User: The target is ribonuclease P protein component 1 from Euryarchaeota, part of a tRNA-processing enzyme. The binder is an antibody Fv.

Target: MSARKILAVLRSGIIGKEVEVLASPDPSLIGVRGEVIDETRKTLKILRGSKAVVLAKENVVLLIDGLRVDGKLLLGRPEERLKKRYRI

Starting design: VH: QVQLVQSGAEVKKPGSSVKVSCKASGGILRYYFISWVRQAPGQGLEWMGGIFHFLDITNYAQKFQGRVTITADESTSTAYMELSSLRSEDTAVYYCARSILTVTPSGTLTLIALDIWGQGTTVTVSS VL: QSALTQPASVSASPGQSITISCTGTSSDIGRSNYVSWYQQHPGKAPKLLIFDEMPRQSGVSHRFSGSKSGNTASLTISGLQAEDEADYYCSSSAGNLRLVFGTGTKVTVL

Co-folded model of the target and the binder:
């Protein structure tokens, strides 16, 4: 499976996936990890234990399935993202 | 919090083998590229190889090809590195580490950093 | 793949800035946007300071910054503090899911 196909699958929807914040302008968010439980056009909600944490997609770099993913690639809802052309 | 915990120190004779374990907790080992790095006394870091169970990939540095075997057991969340035909020069601290990967603009999967490290396992090879 | 070249040692007084070079070739640093830096205190495992030329790992001070030009990457430590006394290693992708480390630099705080 090519690396491009893996990234395309992640961009189609990530609810239920474990994510970790690799980079953020808010240093308190770096290293935060959890399962994605909700996704809006601009945010991800992750569950860290019993507590929810909201991430702004445009501001974070994430680790998902071992891959560094710039959160800007996840902007929009999955159905909208599938209709867009993206530069990788 | 993801942690990597390694097996304890080993003393080995030349010509034997050593197998070091690396247990991942707080995460899913299948989705981690686990690298192995060694450091001889007073020397620098040396990448030995790694395994990415999710994509069924195992890579070795050329220097260690033929002597190192890296495996993973998803059910116990443990990666292993086995080094055979030990010599005194193999005396070192051996680390496992989680690797961060990215997709380059050309579509190539690339290893870019080692962000979480085990505590190290000292292997001493002496006659 | 040969190790990346770093100076063996660098020293400065508290409060000063230092720069550690990491020189490779057009087949590693010269082609890669992905240089990483590690700090290692005596008897401890290395710690990732910077990847992707950004000082954004958890717990890493903004005093650490990375840059790259041609076949050379640099780590700058500003406002040097006693706890910065350690060994520092760079790394670069070596293609085909392989990594190569630099030779290491001992930083001494005077």
């Amino acid at each position: 499976m090519s690396a491009r196909k893996i990234l395309a699958v992640l961009r189609s929807g990530i609810i239920g996936k474990e994510v970790e914040v690799l980079a953020s302008p808010d240093p308190s968010l770096i290293g935060v990890r959890g399962e994605v439980i909700d996704e809006t056009r601009k945010t991800l909600k992750i569950l860290r234990g019993s507590k929810a944490v909201v991430l702004a997609k445009e501001n974070v770099v994430l680790l998902i399935d071992g891959l560094r993913v710039d959160g800007k690639l996840l902007l929009g809802r999955p159905e909208e993202r599938l209709k867009k052309r993206y530069r990788i | 919090q993801v942690q990597l915990v390694q097996s304890g120190a080993e003393v080995k004779k030349p010509g034997s083998s050593v197998k070091v374990s690396c247990k991942a907790s707080g995460g899913i080992l299948r989705y981690y590229f686990i690298s192995w790095v060694r450091q001889a006394p007073g020397q620098g870091l040396e990448w030995m190889g790694g395994i990415f169970h999710f994509l069924d990939i195992t890579n070795y540095a050329q220097k260690f090809q033929g002597r190192v075997t890296i495996t993973a057991d998803e059910s116990t969340s443990t990666a292993y590195m086995e080094l055979s035909s030990l010599r005194s020069e193999d005396t070192a601290v051996y680390y496992c580490a989680r690797s961060i990967l990215t997709v380059t603009p050309s579509g190539t999967l690339t290893l870019i950093a080692l962000d979480i490290w085990g505590q190290g396992t000292t292997v001493t090879v002496s006659s | 793949q040969s190790a990346l070249t770093q100076p063996a040692s660098v020293s400065a007084s508290p409060g000063q800035s230092i720069t550690i070079s990491c020189t490779g070739t057009s087949s590693d640093i010269g082609r890669s946007n992905y240089v990483s830096w590690y700090q290692q205190h005596p008897g401890k495992a290395p710690k990732l300071l910077i990847f992707d030329e950004m000082p954004r790992q958890s717990g890493v001070s903004h005093r650490f910054s990375g840059s790259k030009s041609g076949n050379t990457a640099s780590l700058t430590i500003s406002g040097l503090q006693a706890e910065d006394e350690a060994d520092y290693y760079c790394s670069s992708s070596a293609g085909n899911l392989r990594l190569v480390f630099g030779t290491g630099t001992k930083v001494t705080v005077l």

What is the site like?

Expert: It spans the N-terminal stretch from M1 to V9, strands carrying L22, L63, L67 and R68, the D65–G66 loop, and helical L73. Target residues have no prefix, while H: and L: mark the antibody's heavy and light chains, each numbered sequentially. All structures and binding effects here are computed and would need experimental confirmation.

User: Call the best design so far the template. What happens to binding with L:F51E?

Expert: It is predicted to get much weaker. Framework residue L:F51 rests against L22, and with glutamate there is no reliable pose to inspect. A charge probably suits that hydrophobic spot poorly.

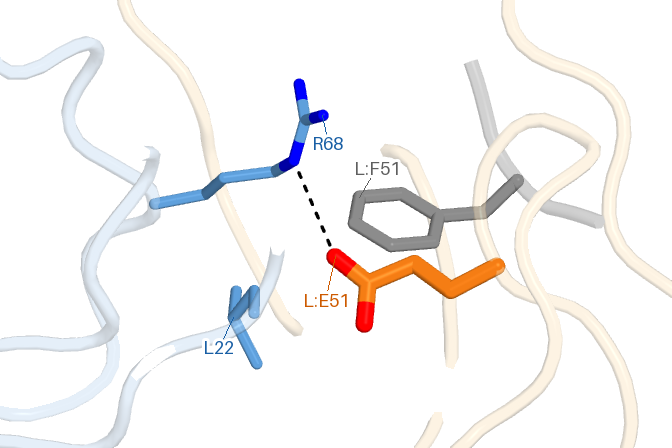
L:F51E near L22 and R68, with the old side chain gray, the new one orange and target residues blue. Dashes in these pictures mark polar contacts in a single prediction; the text counts only contacts that most of the models share.

User: Give a verdict on H:T102D: tighter, looser or the same?

Expert: Much tighter, as modelled. This CDR-H3 threonine already lies against R68. Aspartate keeps that contact and adds a salt bridge, the likely source of the gain. The pose also shifts, bringing H:F54 and H:L55 onto K5 and moving H:V103 from A3 to L67. This candidate becomes the template.

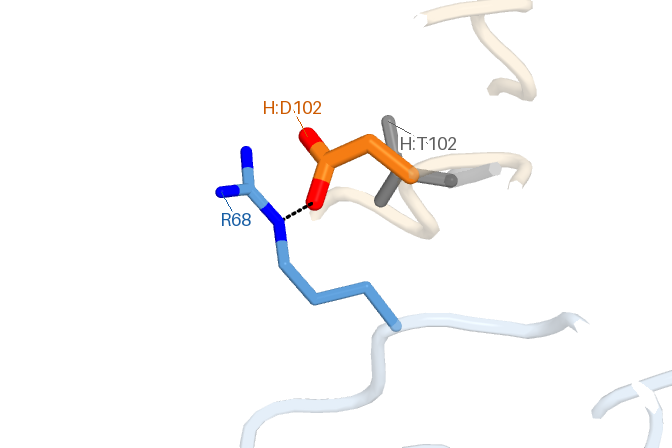
H:T102D beside R68.

User: If H:R30K/H:L101P/H:I112L were built, would it beat the template?

Expert: Probably not; it is predicted to fall far short. H:30 has no steady contact either way, and H:112 stays against R68. In CDR-H3, H:L101 makes backbone hydrogen bonds with G66 and R68, and proline, lacking an amide hydrogen, loses the one to G66. The pose shifts too, taking H:F54 off I6 and V9. Proline is the natural suspect, but no candidate isolates it.

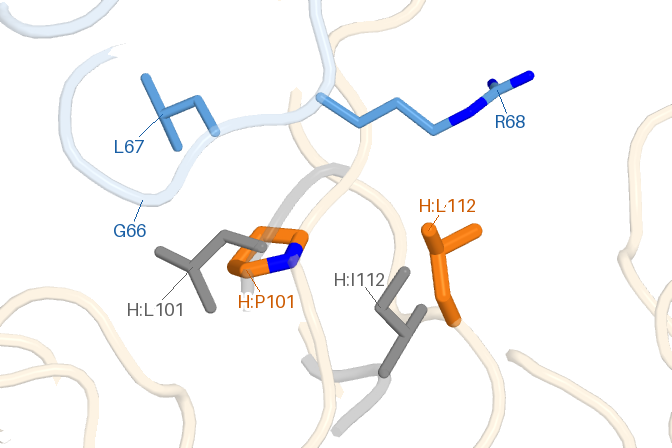
H:L101P/H:I112L with G66, L67 and R68.

User: Where does H:D115S land relative to the template?

Expert: Far below it in predicted binding. This CDR-H3 aspartate only grazes L63, and serine makes no lasting contact. Elsewhere, H:Y32 loses its packing with D65, as does L:D52 with R68, so the aspartate may support the interface indirectly.

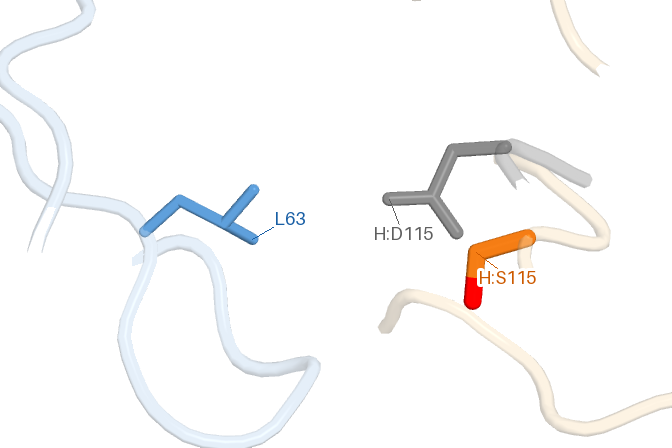
H:D115S near L63.

User: What happens if we go with H:Y31N?

Expert: Predicted binding improves. In CDR-H1, tyrosine leans on I6, whereas asparagine settles against D65, where a small polar side chain may fit better. H:P105 also gains contact with L73, and H:L109 with I6, although L:R56 comes near the like-charged R33. The change is carried forward.

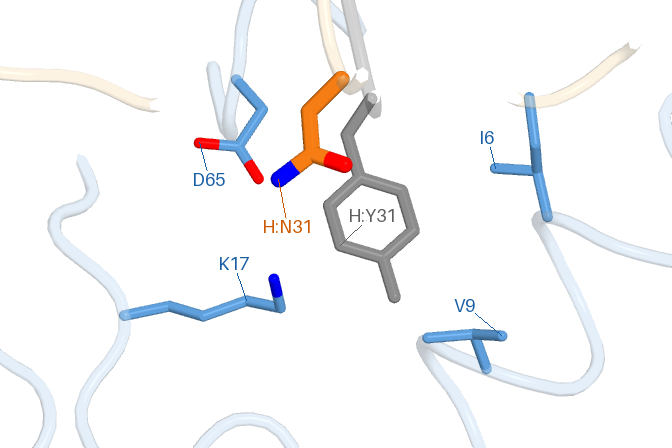
H:Y31N with I6, V9, K17 and D65.

User: Is H:L109N tighter, looser or the same?

Expert: Looser, by prediction. This CDR-H3 leucine covers A3 and I6 while its backbone hydrogen-bonds to M1. Asparagine loses that bond and merely brushes S2, A3 and I6, suggesting that nonpolar packing holds this stretch in place.

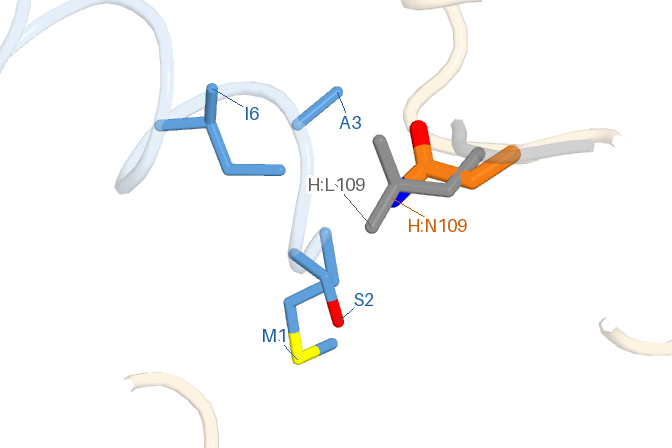
H:L109N with M1, S2, A3 and I6.

User: Would H:Y32N outdo the template?

Expert: Probably not; it is expected to bind far more weakly. The CDR-H1 tyrosine rests on D65, while asparagine hardly reaches D65 or G66. H:N31 also loses D65, H:R98 loses G66 and H:V103 loses V69. The ring's bulk may brace this part of the interface.

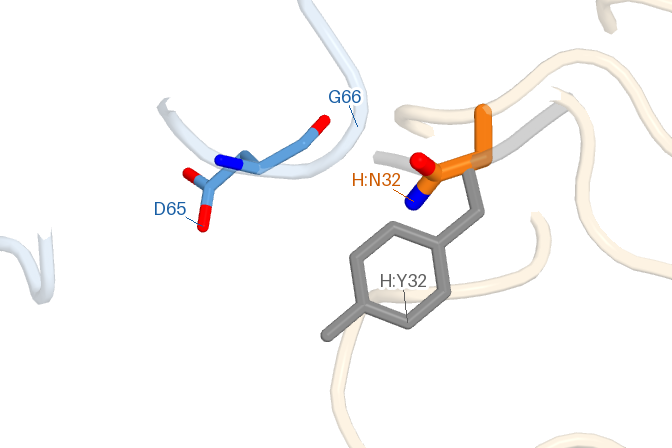
H:Y32N near D65 and G66.

User: Where does H:I57T/H:G107L/L:D52E land?

Expert: Above the template in predicted binding, so all three changes are kept. In CDR-H3, leucine retains glycine's backbone bond with A3 and adds packing against R4 and L73. H:57 in CDR-H2 still touches M1, and L:52 in CDR-L2 keeps its salt bridge to R68. L:Y34 gains a hydrogen bond to R68, H:L55 trades I6 for M1, and H:V103 moves from L7 and L67 to L73. Both the added packing and the new bond could help, but no single change can be credited.

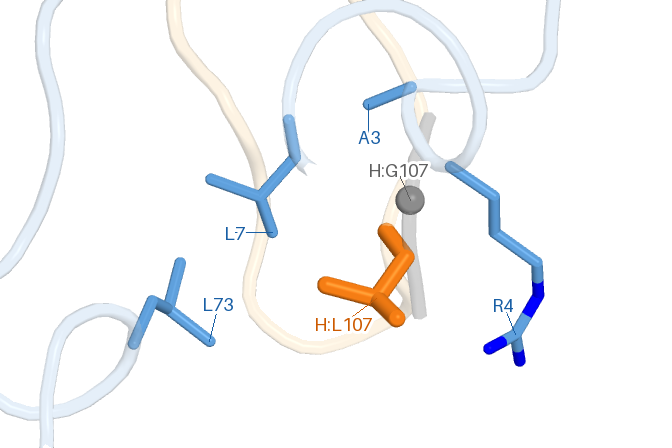
H:G107L with A3, R4, L7 and L73.

User: What does L:L97I do to binding?

Expert: Very little, according to the prediction. Both isomers touch M1 from CDR-L3, so either hydrophobic shape seems adequate, even though H:L109 slips off I6.

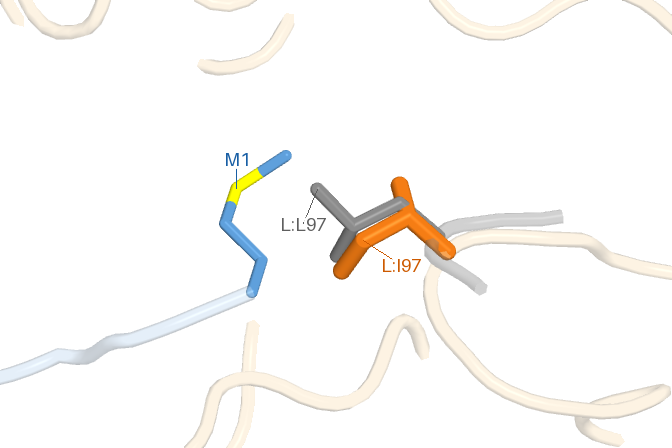
L:L97I beside M1.

User: What is the verdict on H:F54L?

Expert: About the same computed binding. The CDR-H2 phenylalanine lies across K5, I6 and V9. Leucine keeps I6 and V9 and makes a backbone hydrogen bond to K5, so the ring appears dispensable.

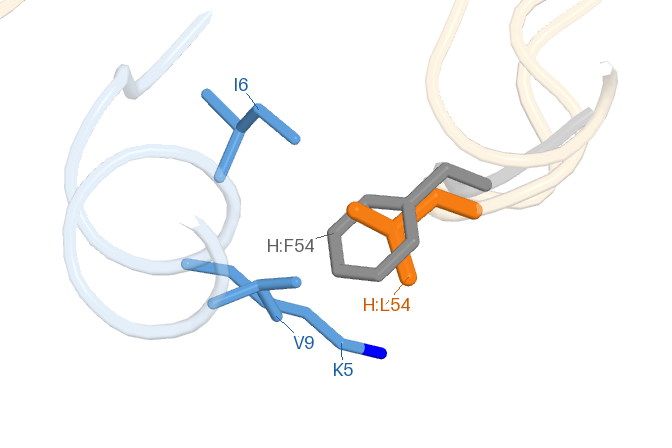
H:F54L with K5, I6 and V9.

User: Assuming H:F54M were built, would it beat the template?

Expert: Probably not; they are predicted to be even. Methionine also covers I6 and V9 and replaces the K5 packing with a backbone hydrogen bond. A flexible nonpolar chain seems to serve as well as the ring.

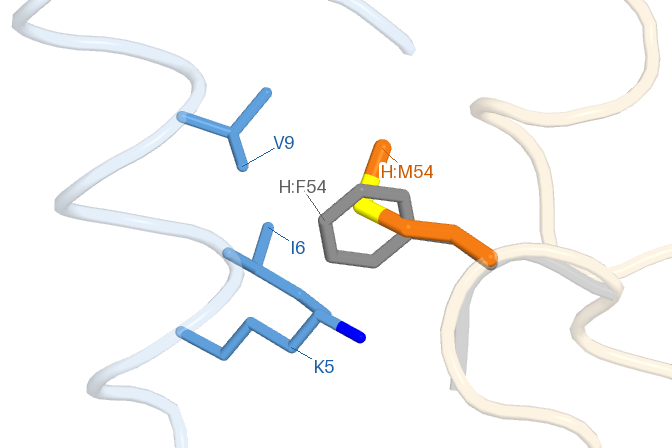
H:F54M with K5, I6 and V9.

User: Where does H:L55I stand against the template?

Expert: Below it, as modelled. This CDR-H2 leucine touches both M1 and K5, but isoleucine keeps only K5. Its different branching may steer it away from the hydrophobic methionine.

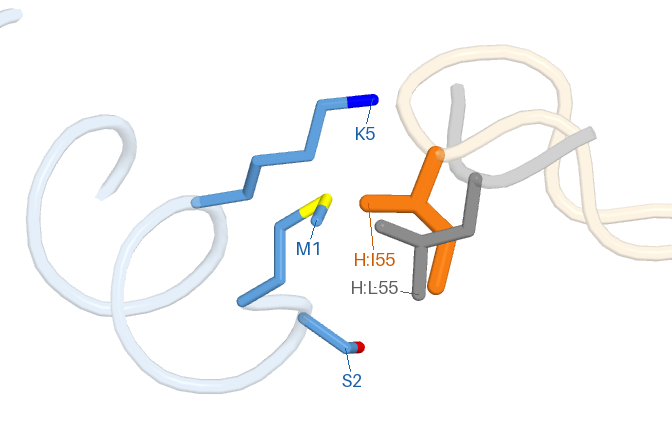
H:L55I near M1, S2 and K5.

User: What happens with H:T108F?

Expert: Predicted binding is roughly unchanged. The CDR-H3 threonine skims M1, S2 and A3, while phenylalanine sits firmly against M1 and S2. However, H:V103 loses L73 and H:L109 loses I6, which may cancel the gain.

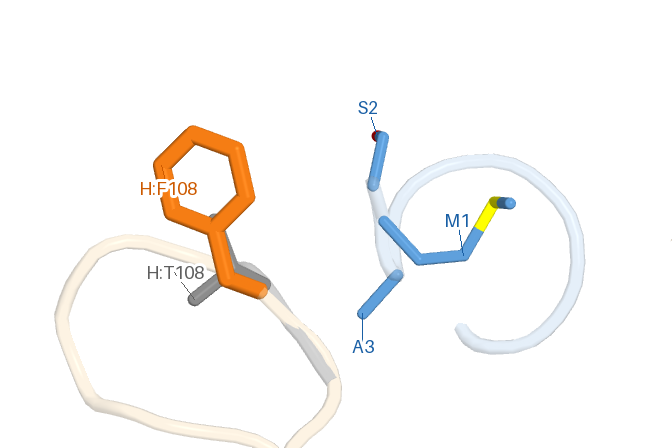
H:T108F with M1, S2 and A3.

User: Tighter, looser or the same for H:L55V?

Expert: About the same, by prediction. Valine keeps M1 and gives up K5, the reverse of isoleucine. Both are beta-branched, so branching alone cannot explain the difference, and M1 looks like the more valuable contact.

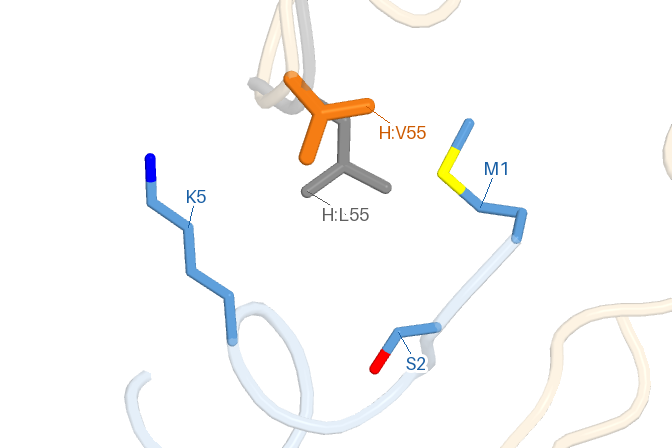
H:L55V near M1, S2 and K5.

User: Would H:F54Y bind better than the template?

Expert: Probably not; a tie is expected. Tyrosine loses K5, but its ring still covers I6 and V9, apparently the contacts that count here.

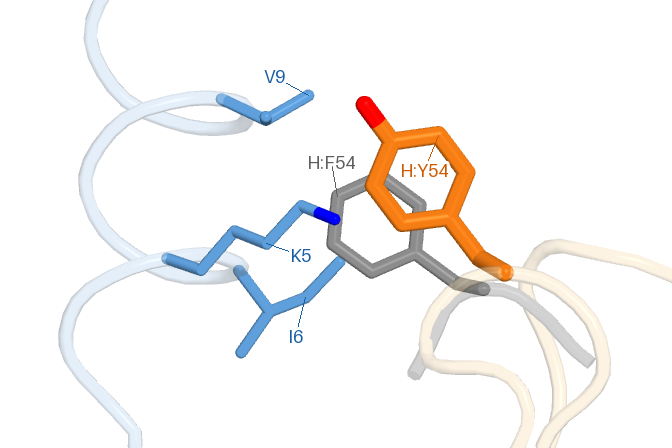
H:F54Y with K5, I6 and V9.

User: Where does H:S99R land?

Expert: Far below the template in computed binding. Both residues only graze G66 from CDR-H3, so direct contacts do not explain it. Despite some new contacts elsewhere, packing is lost between H:I100 and L63, H:L109 and I6, and L:Y34 and R68. The bulky arginine may disturb the loop.

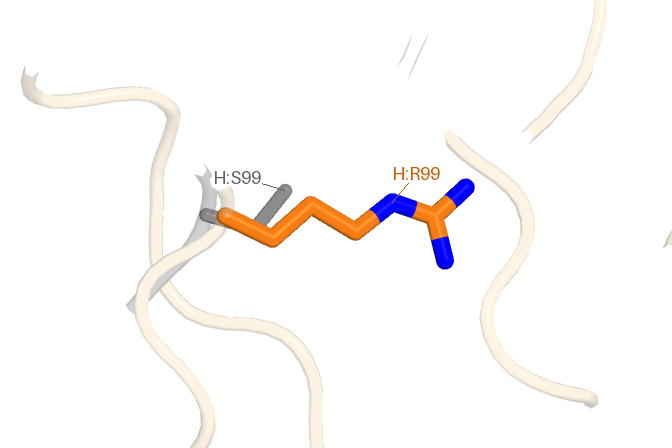
H:S99R, with no target residue near enough to draw.

User: How does binding respond to H:L107Q?

Expert: It is predicted to stay about level. Glutamine keeps the A3 backbone bond and the R4 packing, and touches L7 instead of L73. H:L55 loses K5 and H:L109 loses I6 without evident cost. H:107 apparently need not be hydrophobic.

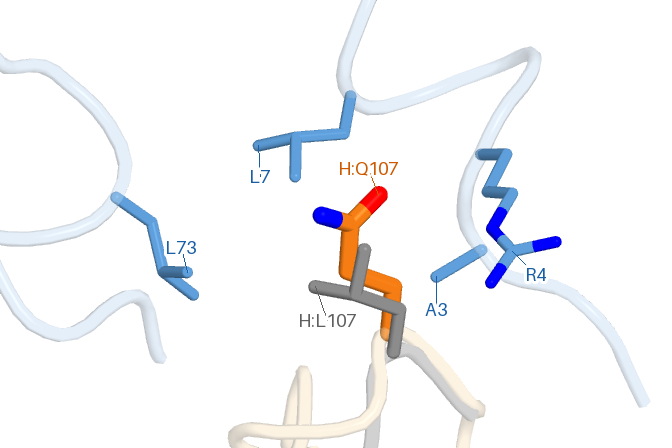
H:L107Q with A3, R4, L7 and L73.

User: What is your verdict on H:F54E?

Expert: Looser, as modelled. Glutamate makes the backbone hydrogen bond to K5 but abandons I6 and V9, which phenylalanine, leucine, methionine and tyrosine all cover. A carboxylate probably suits that nonpolar helix face poorly, and new contacts from H:N31 to D65 and H:L107 to L7 do not compensate.

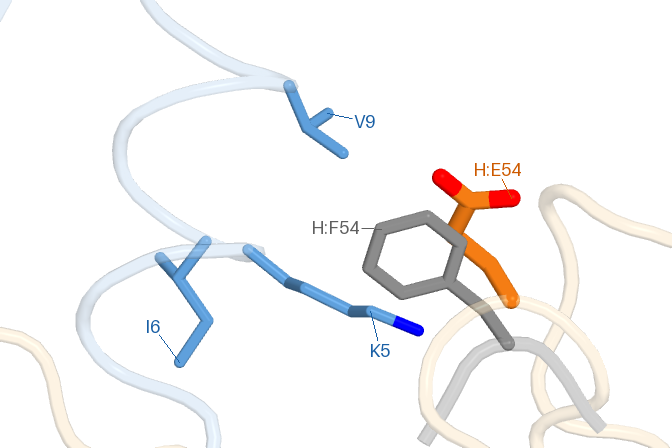
H:F54E with K5, I6 and V9.

User: Which design is best overall?

Expert: The one carrying H:Y31N/H:I57T/H:T102D/H:G107L/L:D52E. It is predicted to bind far better than the start, and its interface is modelled with confidence.

Final design: VH: QVQLVQSGAEVKKPGSSVKVSCKASGGILRNYFISWVRQAPGQGLEWMGGIFHFLDTTNYAQKFQGRVTITADESTSTAYMELSSLRSEDTAVYYCARSILDVTPSLTLTLIALDIWGQGTTVTVSS VL: QSALTQPASVSASPGQSITISCTGTSSDIGRSNYVSWYQQHPGKAPKLLIFEEMPRQSGVSHRFSGSKSGNTASLTISGLQAEDEADYYCSSSAGNLRLVFGTGTKVTVL

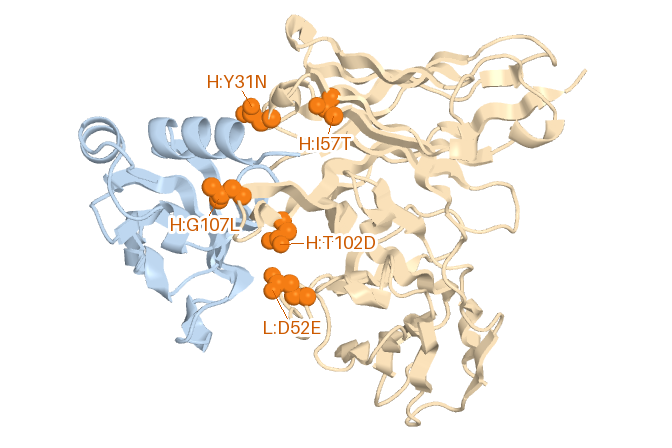
The final complex, with the target pale blue, the binder pale orange and side chains that differ from the start as orange spheres.

User: What does this target want from a binder?

Expert: The predictions favor acidic partners for R68, above all aspartate at H:102, alongside an acid at L:52 and a hydrogen bond from L:Y34. They favor a CDR-H3 backbone that pairs with G66 and R68 through H:101 and H:103, and with A3 and M1 through H:107 and H:109. Beside D65, they prefer asparagine at H:31 but tyrosine at H:32.

Nonpolar patches call for matching side chains: L:F51 on L22, H:L109 on A3 and I6, an aromatic or sizeable nonpolar residue at H:54 on I6 and V9, and leucine or valine at H:55 on M1. H:107, H:108 and L:97 show some latitude.

The predictions argue against glutamate at L:51 or H:54, asparagine at H:32 or H:109, isoleucine at H:55, and possibly proline at H:101. They also favor keeping H:S99 and H:D115, which hardly touch the target yet are costly to replace with arginine and serine, respectively.